# Nanobody swaps against the archaeal UPF0235 protein LFW1441_00406

A glycine just past the end of a helix marks this site on the target, UPF0235 protein LFW1441_00406 from Archaea. Having no side chain, it leaves the backbone open to close approach. Two lysines follow it, and a second stretch of helix and loop completes the surface.

Target sequence: MRFVVRVTPNAKETAFFMRDGVFCCRLKAKPLEGKANRELEETLSEALGKKVKIVRGAKSREKTCETDANEDDLKKIFDAGVAEPGQKGQ

Starting nanobody (VHH, 122 residues): QVQLQESGGGLVQAGGSLRLSCAAAGRTDGILSMGWFRQAPGKEREFVGTMHWSDGSTYYADSVKGRFIISRDNAKNTVYLQMNSLKPEDTAVYYCAAVAYDPSSGKYKFYWGQGTQVTVSS

Predicted starting complex, target first:
């Protein structure tokens, strides 16, 4: 399926959320092309267990992504939020 | 809260095989995905592969694709990593990871095991 994500780079924390029915994310990567895009693709793919690839809007804050995951699983990430893979204290 | 316990690590010669296991316990009813990361000495933790829990499909890092196979046993809430054609660069601590719902935060989170050492000698 294809879905649109509104991206805010250079954030303190990676976060995924819904706002007014729109998939949104904050990414830690700086707004250098390639770094934020790789973080988006990697973070979603690793969390879902399915490949997520940007297919349109690589230079835009609104990116079109493609995945074989269903919408319900995407909503789990975006409605409840998923933090970036990383070590938190106990 | 999900607790993860890895097993099966050890020493193996290059070209050999090893199978890792990760058992999930506790609140396992909200798992979205389960899989593996690894960390070599002095390097950042890197993704290995994971399974999408609802349909069992798998996604792998390019460096292990074709050599590593993730499978599961639903009756035991256990994910496996079959590692074949092992290379010295596969030497790392391997961590089981799950993305699962955390009721206390209302979010899906990564949960981590303690890690199991895999050493591939030349």

Nothing here has been measured: all structures and outcomes are computed predictions. Numbering runs sequentially along each chain and follows no antibody scheme.

The glycine is target G49, and the binder's CDR2 initially surrounds it with T50, H52 and Y59. CDR1 reaches target A47, D73 and I77, while CDR3 lies mainly along target K76 to P85. Each mutant is made from and compared with the template, the best design so far. All swaps are in the binder, and target residues are marked as such.

Mutant 1. Y108F against the target: predicted to be unfavorable. In CDR3, Y108 rests on target K76 and A80 and forms a backbone-to-backbone hydrogen bond with target G81. Phenylalanine keeps the packing, but the backbone bond moves to target A83. The lost hydroxyl has no evident partner, so the cost may lie in how the loop settles.

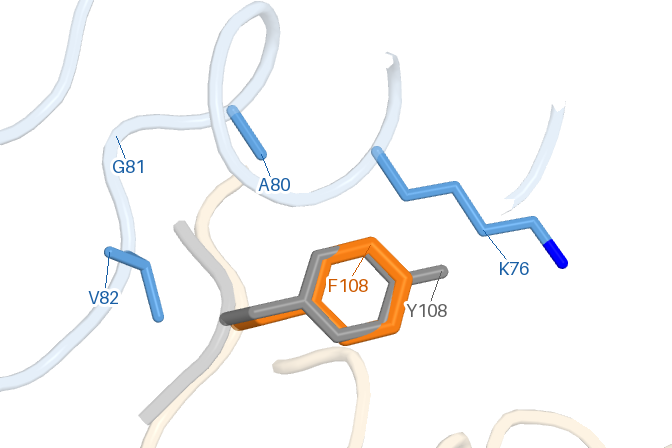
Y108F, with the old side chain in gray, the new one in orange, and target K76, A80, G81 and V82 in blue. Each close-up shows one of several predicted models, with close polar atoms joined by dashes; some don't hold up in repeat predictions, and the text doesn't count them.

Mutant 2. Consider H52E, which is expected to worsen binding. H52 in CDR2 hydrogen-bonds to target D73 and the backbone of target L48, and lies against target G49, K50 and D73. Glutamate keeps only the glycine contact and brings a negative charge close to the aspartate, which probably repels it. The binder shifts, gaining hydrogen bonds to target E46 but losing some packing at L32, Y59 and F110.

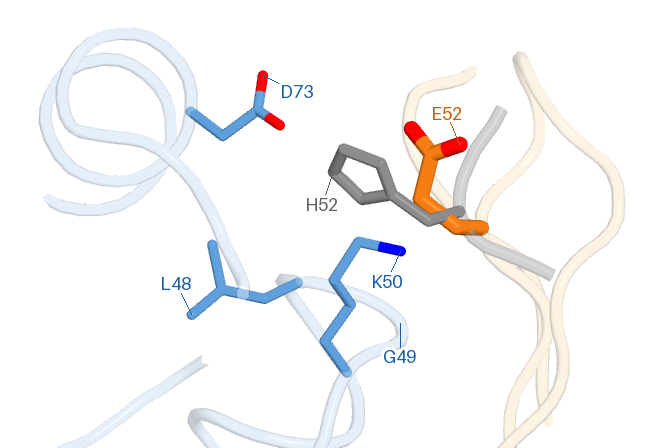
H52E beside target L48, G49, K50 and D73.

Mutant 3. Effect on affinity of G106S: none expected. G106 in CDR3 only grazes target A80, and serine finds no lasting contact, which suggests a position at the margin of the interface. The swap is not kept.

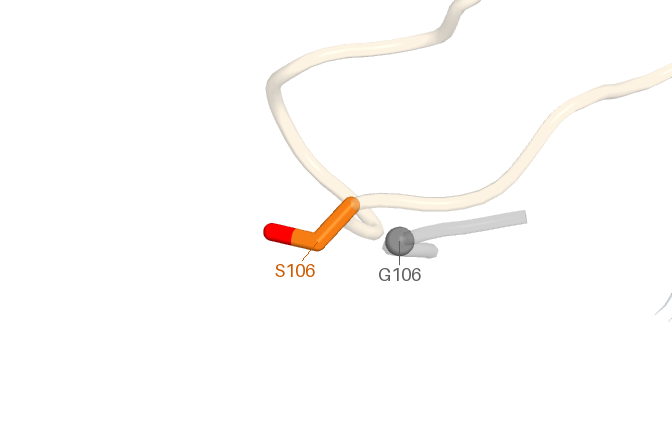
G106S, with no target residue near enough to be drawn.

Mutant 4. Against the target, the S54T/Y59F variant is predicted to perform worse than the template. In CDR2, S54 brushes target D73, whereas threonine has no steady partner. Y59 covers target S45, G49 and K51, and phenylalanine loses the glycine contact. Poorer coverage of that loop is a plausible cause, though the two swaps cannot be separated.

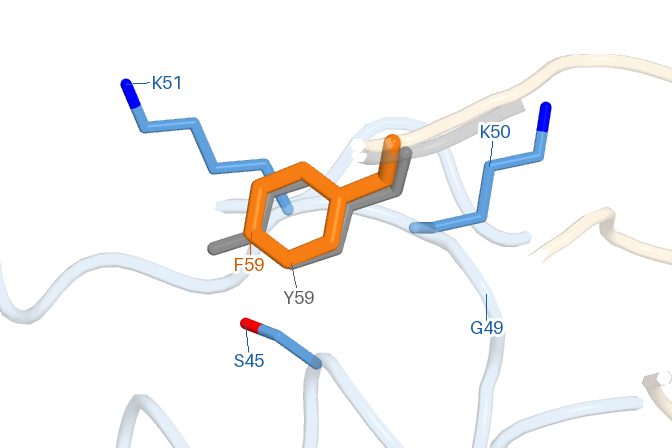
Y59F beside target S45, G49, K50 and K51.

Mutant 5. The modelled interface after T50E is far less stable. T50 in CDR2 sits directly against target G49, and with glutamate there the binder cannot be placed reliably. A longer, charged side chain probably has too little room so close to the target backbone.

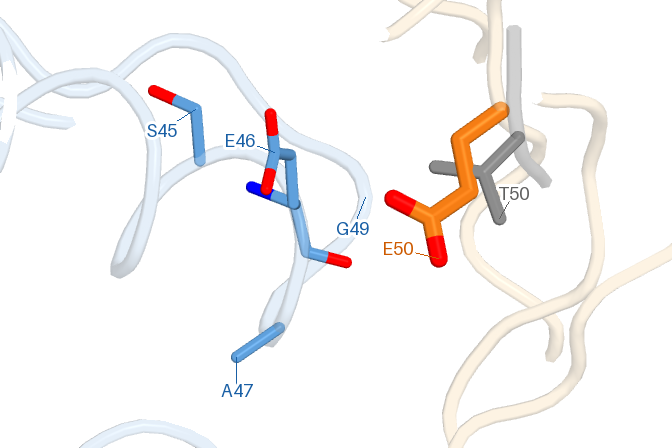
T50E beside target S45, E46, A47 and G49.

Mutant 6. The outcome of L32A/S54A is a predicted gain in binding. L32 in CDR1 lies against target D73 and I77, while alanine meets target K76 instead. Position 54 skims target D73 both before and after. Elsewhere, K107 loses its packing against target A80, and F110 its contact with target P85. Smaller side chains may let the binder seat more comfortably, but the contacts do not clearly explain the gain, and neither swap can be credited alone. This mutant becomes the template.

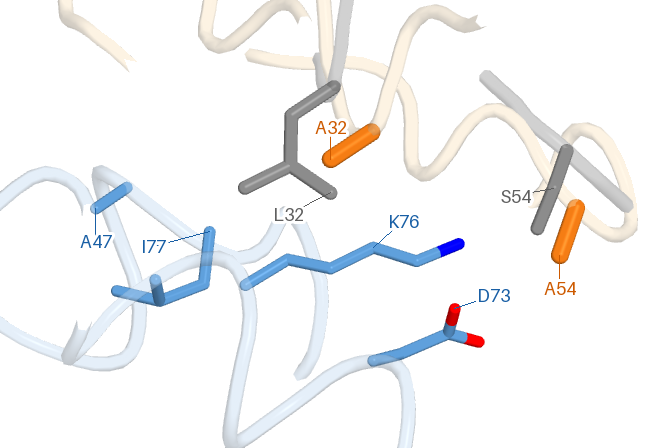
L32A/S54A with target A47, D73, K76 and I77.

Mutant 7. T50S against the target: computed to be strongly unfavorable. In the new template, T50 touches target G49 and also hydrogen-bonds to the backbone of target E46. Serine retains a hydroxyl, yet gives no dependable binding pose. Threonine's methyl group may fill a small space or hold the hydroxyl in position.

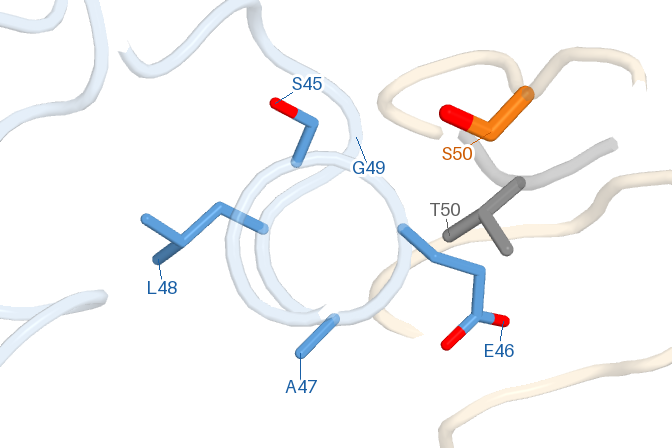
T50S beside target residues S45 through G49.

Mutant 8. Consider D55L/Y108L, which is expected to worsen binding greatly. D55 in CDR2 forms a salt bridge with target K50, and Y108 now rests mainly on target K76. The leucines remove both the charge and the aromatic ring, and the binder's placement becomes uncertain. Either loss could be responsible.

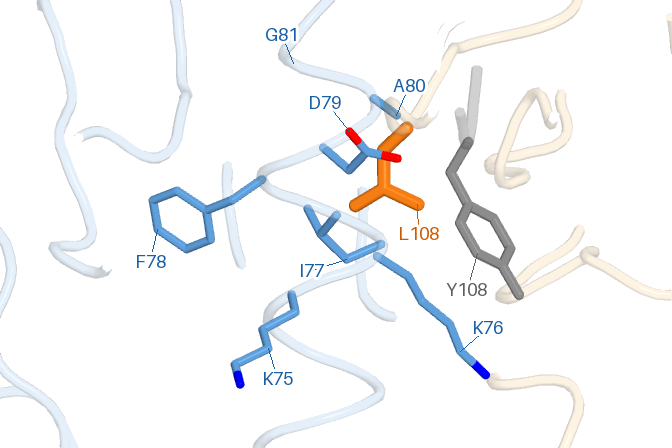
Y108L, overlaid on the earlier design's pose, with target K75 through G81.

Mutant 9. Predicted effect on affinity of Y59K: severely detrimental. The template's Y59 spreads across target S45, E46, G49 and K51, while the lysine mutant yields no convincing complex. A flexible chain probably cannot replace the flat ring, and its positive charge may be unwelcome near target K50 and K51.

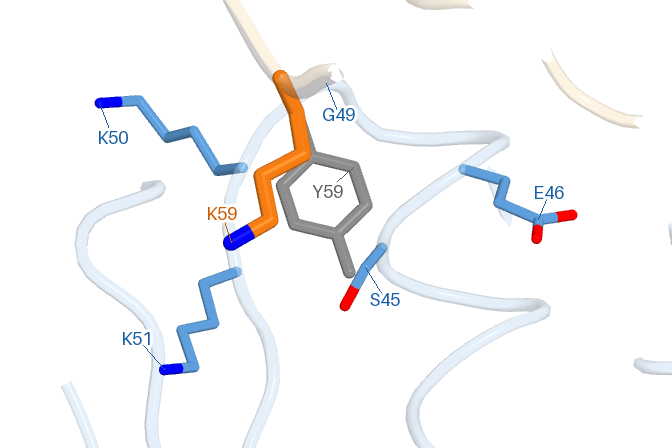
Y59K, overlaid on the earlier design's pose, with target S45, E46, G49, K50 and K51.

Mutant 10. Against the target, the Y108H/F110M variant is predicted to perform far worse than the template. These CDR3 rings have different partners: Y108 meets target K76, and F110 occupies a nonpolar patch of target A47, A80, V82 and A83. With a smaller, more polar ring at one position and a flexible chain at the other, no reliable pose emerges. Lost packing at either could account for it.

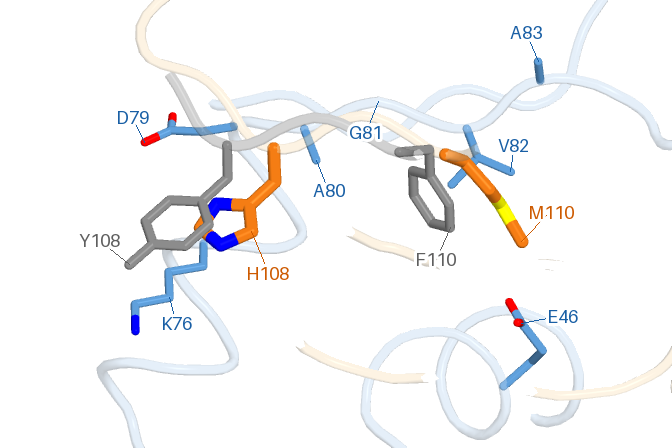
Y108H/F110M with target E46, K76 and D79 through A83.

Mutant 11. The modelled interface after S33R/Y108N is much less stable, with no well-defined arrangement of the two chains. S33 in CDR1 hydrogen-bonds to the backbone of target A47, where arginine may be too bulky. Asparagine also offers target K76 less surface than Y108 does. The share of each swap is unknown.

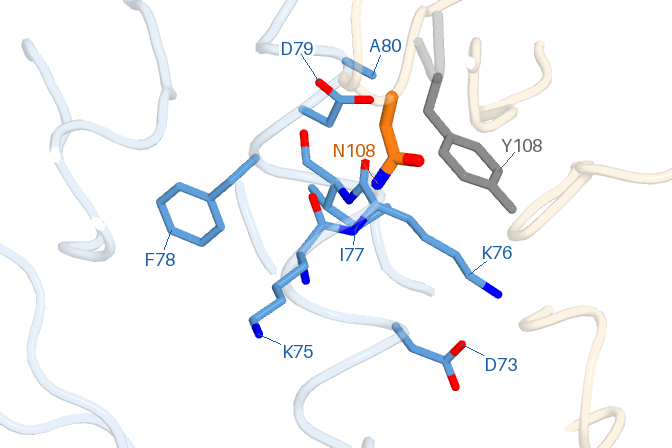
Y108N, overlaid on the earlier design's pose, with target D73 and K75 through A80.

Mutant 12. The outcome of H52K/K107R is a large predicted loss of binding. K52 forms a salt bridge with target D73 and still touches target G49, but gives up histidine's hydrogen bond to the target L48 backbone and its packing against target L48 and K50. Position 107 in CDR3 makes only glancing contacts with either side chain. Although K107R may contribute, the result suggests that a complementary charge cannot replace the fit of the histidine ring.

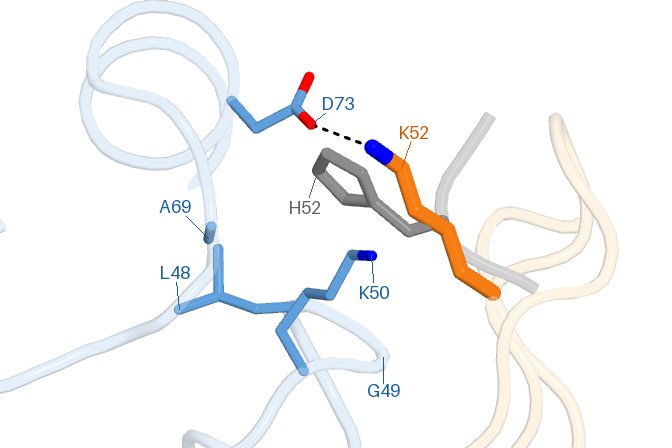
H52K beside target L48, G49, K50, A69 and D73.

Mutant 13. Y108D against the target: predicted to be highly unfavorable. Aspartate could in principle pair with target K76, against which Y108 lies, but the binder no longer has a trustworthy pose. The ring probably suits the lysine's hydrocarbon stem, and nearby target D79 may repel an acid.

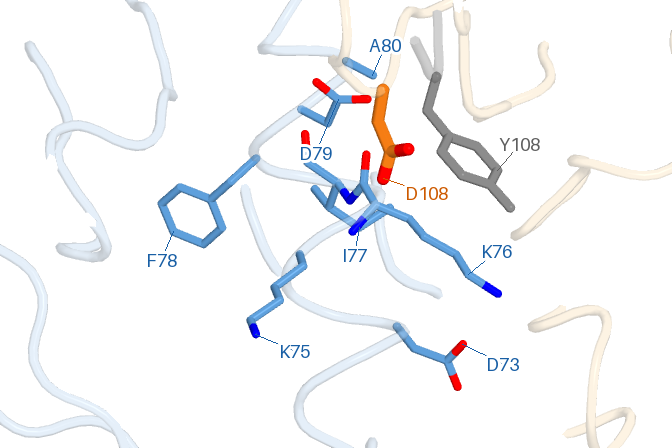
Y108D, overlaid on the earlier design's pose, with target D73 and K75 through A80.

Mutant 14. Consider Y59F/Y108R, which is expected to weaken binding sharply. Y59 loses its hydroxyl beside the target G49 loop, and a positive side chain replaces the ring on target K76. Charge repulsion is possible, but the pose is too uncertain to show it or to divide the blame.

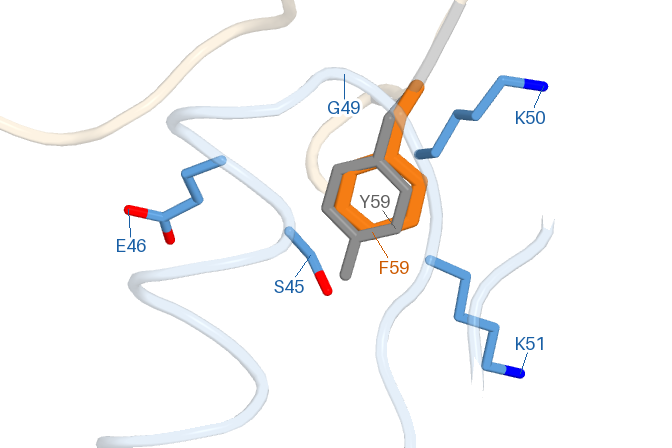
Y59F, overlaid on the earlier design's pose, with target S45, E46, G49, K50 and K51.

Mutant 15. Computed effect on affinity of H52K/F110A: very detrimental. The swaps remove the ring linking target L48 and D73, along with most of the side chain covering the nonpolar patch around target V82. No credible complex results, perhaps because CDR2 and CDR3 lose their grip together.

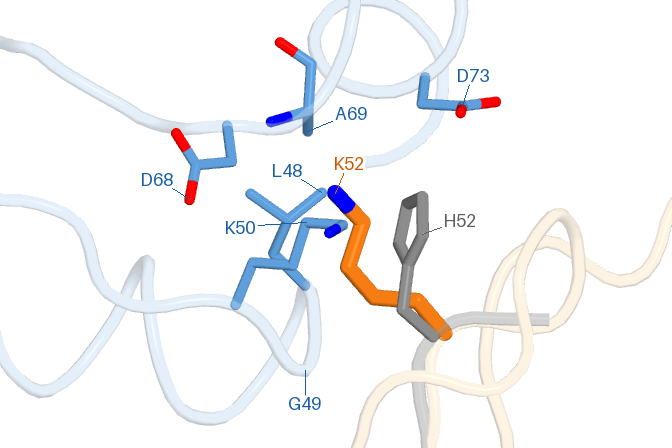
H52K, overlaid on the earlier design's pose, with target L48, G49, K50 and D73.

Mutant 16. Against the target, the T50K/D55Y variant is predicted to perform much worse than the template. A long lysine replaces the threonine fitted against target E46 and G49, and tyrosine cannot keep the salt bridge to target K50. The binder's position is unresolved. Poor fit at binder position 50 would agree with mutants 5 and 7, though D55Y may add to the loss.

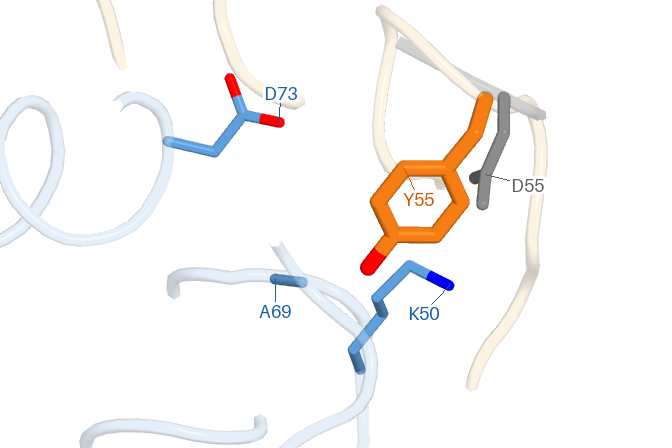
D55Y, overlaid on the earlier design's pose, with target K50, A69 and D73.

Mutant 17. The modelled interface after H52T/Y108D is far less stable and has no dependable geometry. Threonine is probably too short to span target L48 and D73 as histidine does. However, Y108D alone, which takes the ring off target K76, already causes a large predicted loss, so this says little about H52T.

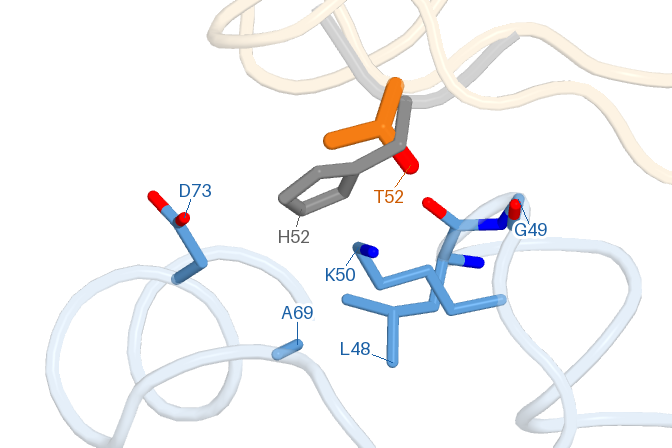
H52T, overlaid on the earlier design's pose, with target L48, G49, K50 and D73.

Mutant 18. The outcome of F110W is a predicted gain in binding. Tryptophan keeps phenylalanine's contacts with target A47, A80, V82 and A83, and adds hydrogen bonding to the backbone of target G81 and V82. Its indole combines a broad nonpolar face with an NH donor, which appears to suit a patch of small side chains and accessible backbone. This mutant becomes the template.

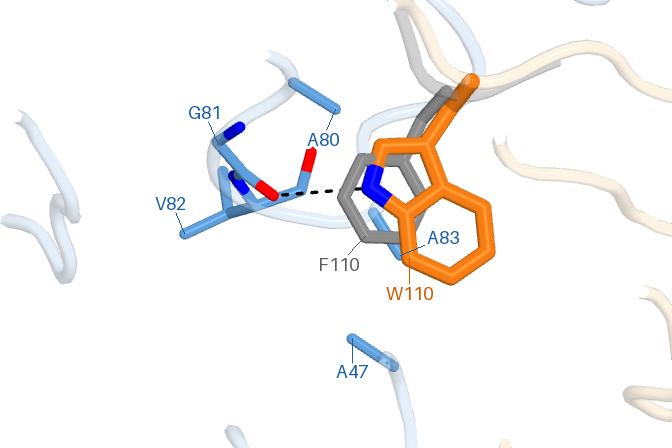
F110W beside target A47, A80, G81, V82 and A83.

Mutant 19. H52D/Y59K against the target: predicted to be strongly unfavorable. Both rings flanking target G49 are lost, and the binder cannot be placed with confidence. Aspartate would sit near target D73 and lysine near target K51, so like charges may compound the lost packing. The template is unchanged.

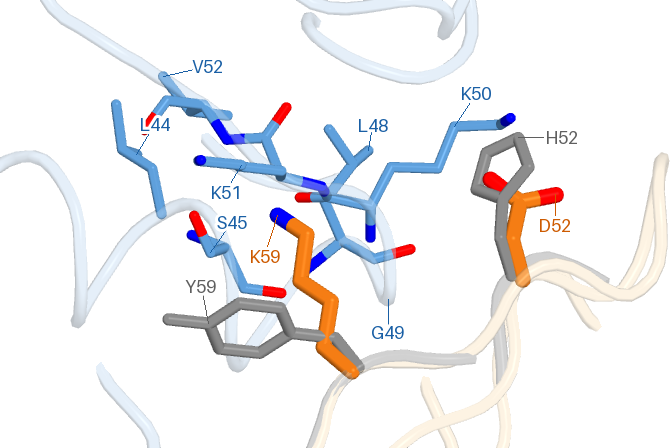
H52D/Y59K, overlaid on the earlier design's pose, with target S45, L48, G49, K50 and K51.

The best design overall is mutant 18, which carries L32A/S54A/F110W. It is predicted to bind far better than the starting nanobody, and its interface is modelled with confidence.

Final sequence: QVQLQESGGGLVQAGGSLRLSCAAAGRTDGIASMGWFRQAPGKEREFVGTMHWADGSTYYADSVKGRFIISRDNAKNTVYLQMNSLKPEDTAVYYCAAVAYDPSSGKYKWYWGQGTQVTVSS

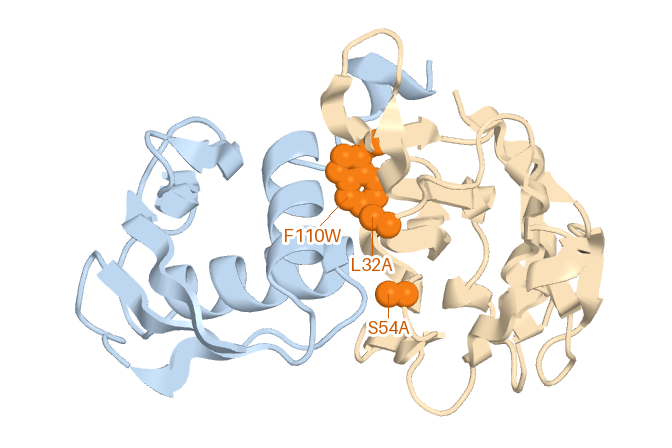
The final complex, with the target in pale blue, the binder in pale orange and the L32A/S54A/F110W side chains as orange spheres.

Around target G49, the predictions favor a closely fitted CDR2: threonine at 50 against the target backbone, histidine at 52 linking target L48 and D73, and tyrosine at 59 across the loop. D55 pairs with target K50 and CDR1's S33 bonds to the target A47 backbone, though neither is swapped alone. Alanines at 32 and 54 are favored as a pair.

In CDR3, they favor large aromatics: tyrosine at 108 against target K76 and D79, and tryptophan at 110 for both nonpolar packing and hydrogen bonding to the target backbone. Framework R45, F47 and W112 extend the final interface but are untested.

The predictions argue against lengthening or trimming T50, and against trading the rings at 52, 59 or 108 for charged side chains, even where an opposite charge lies close by on the target.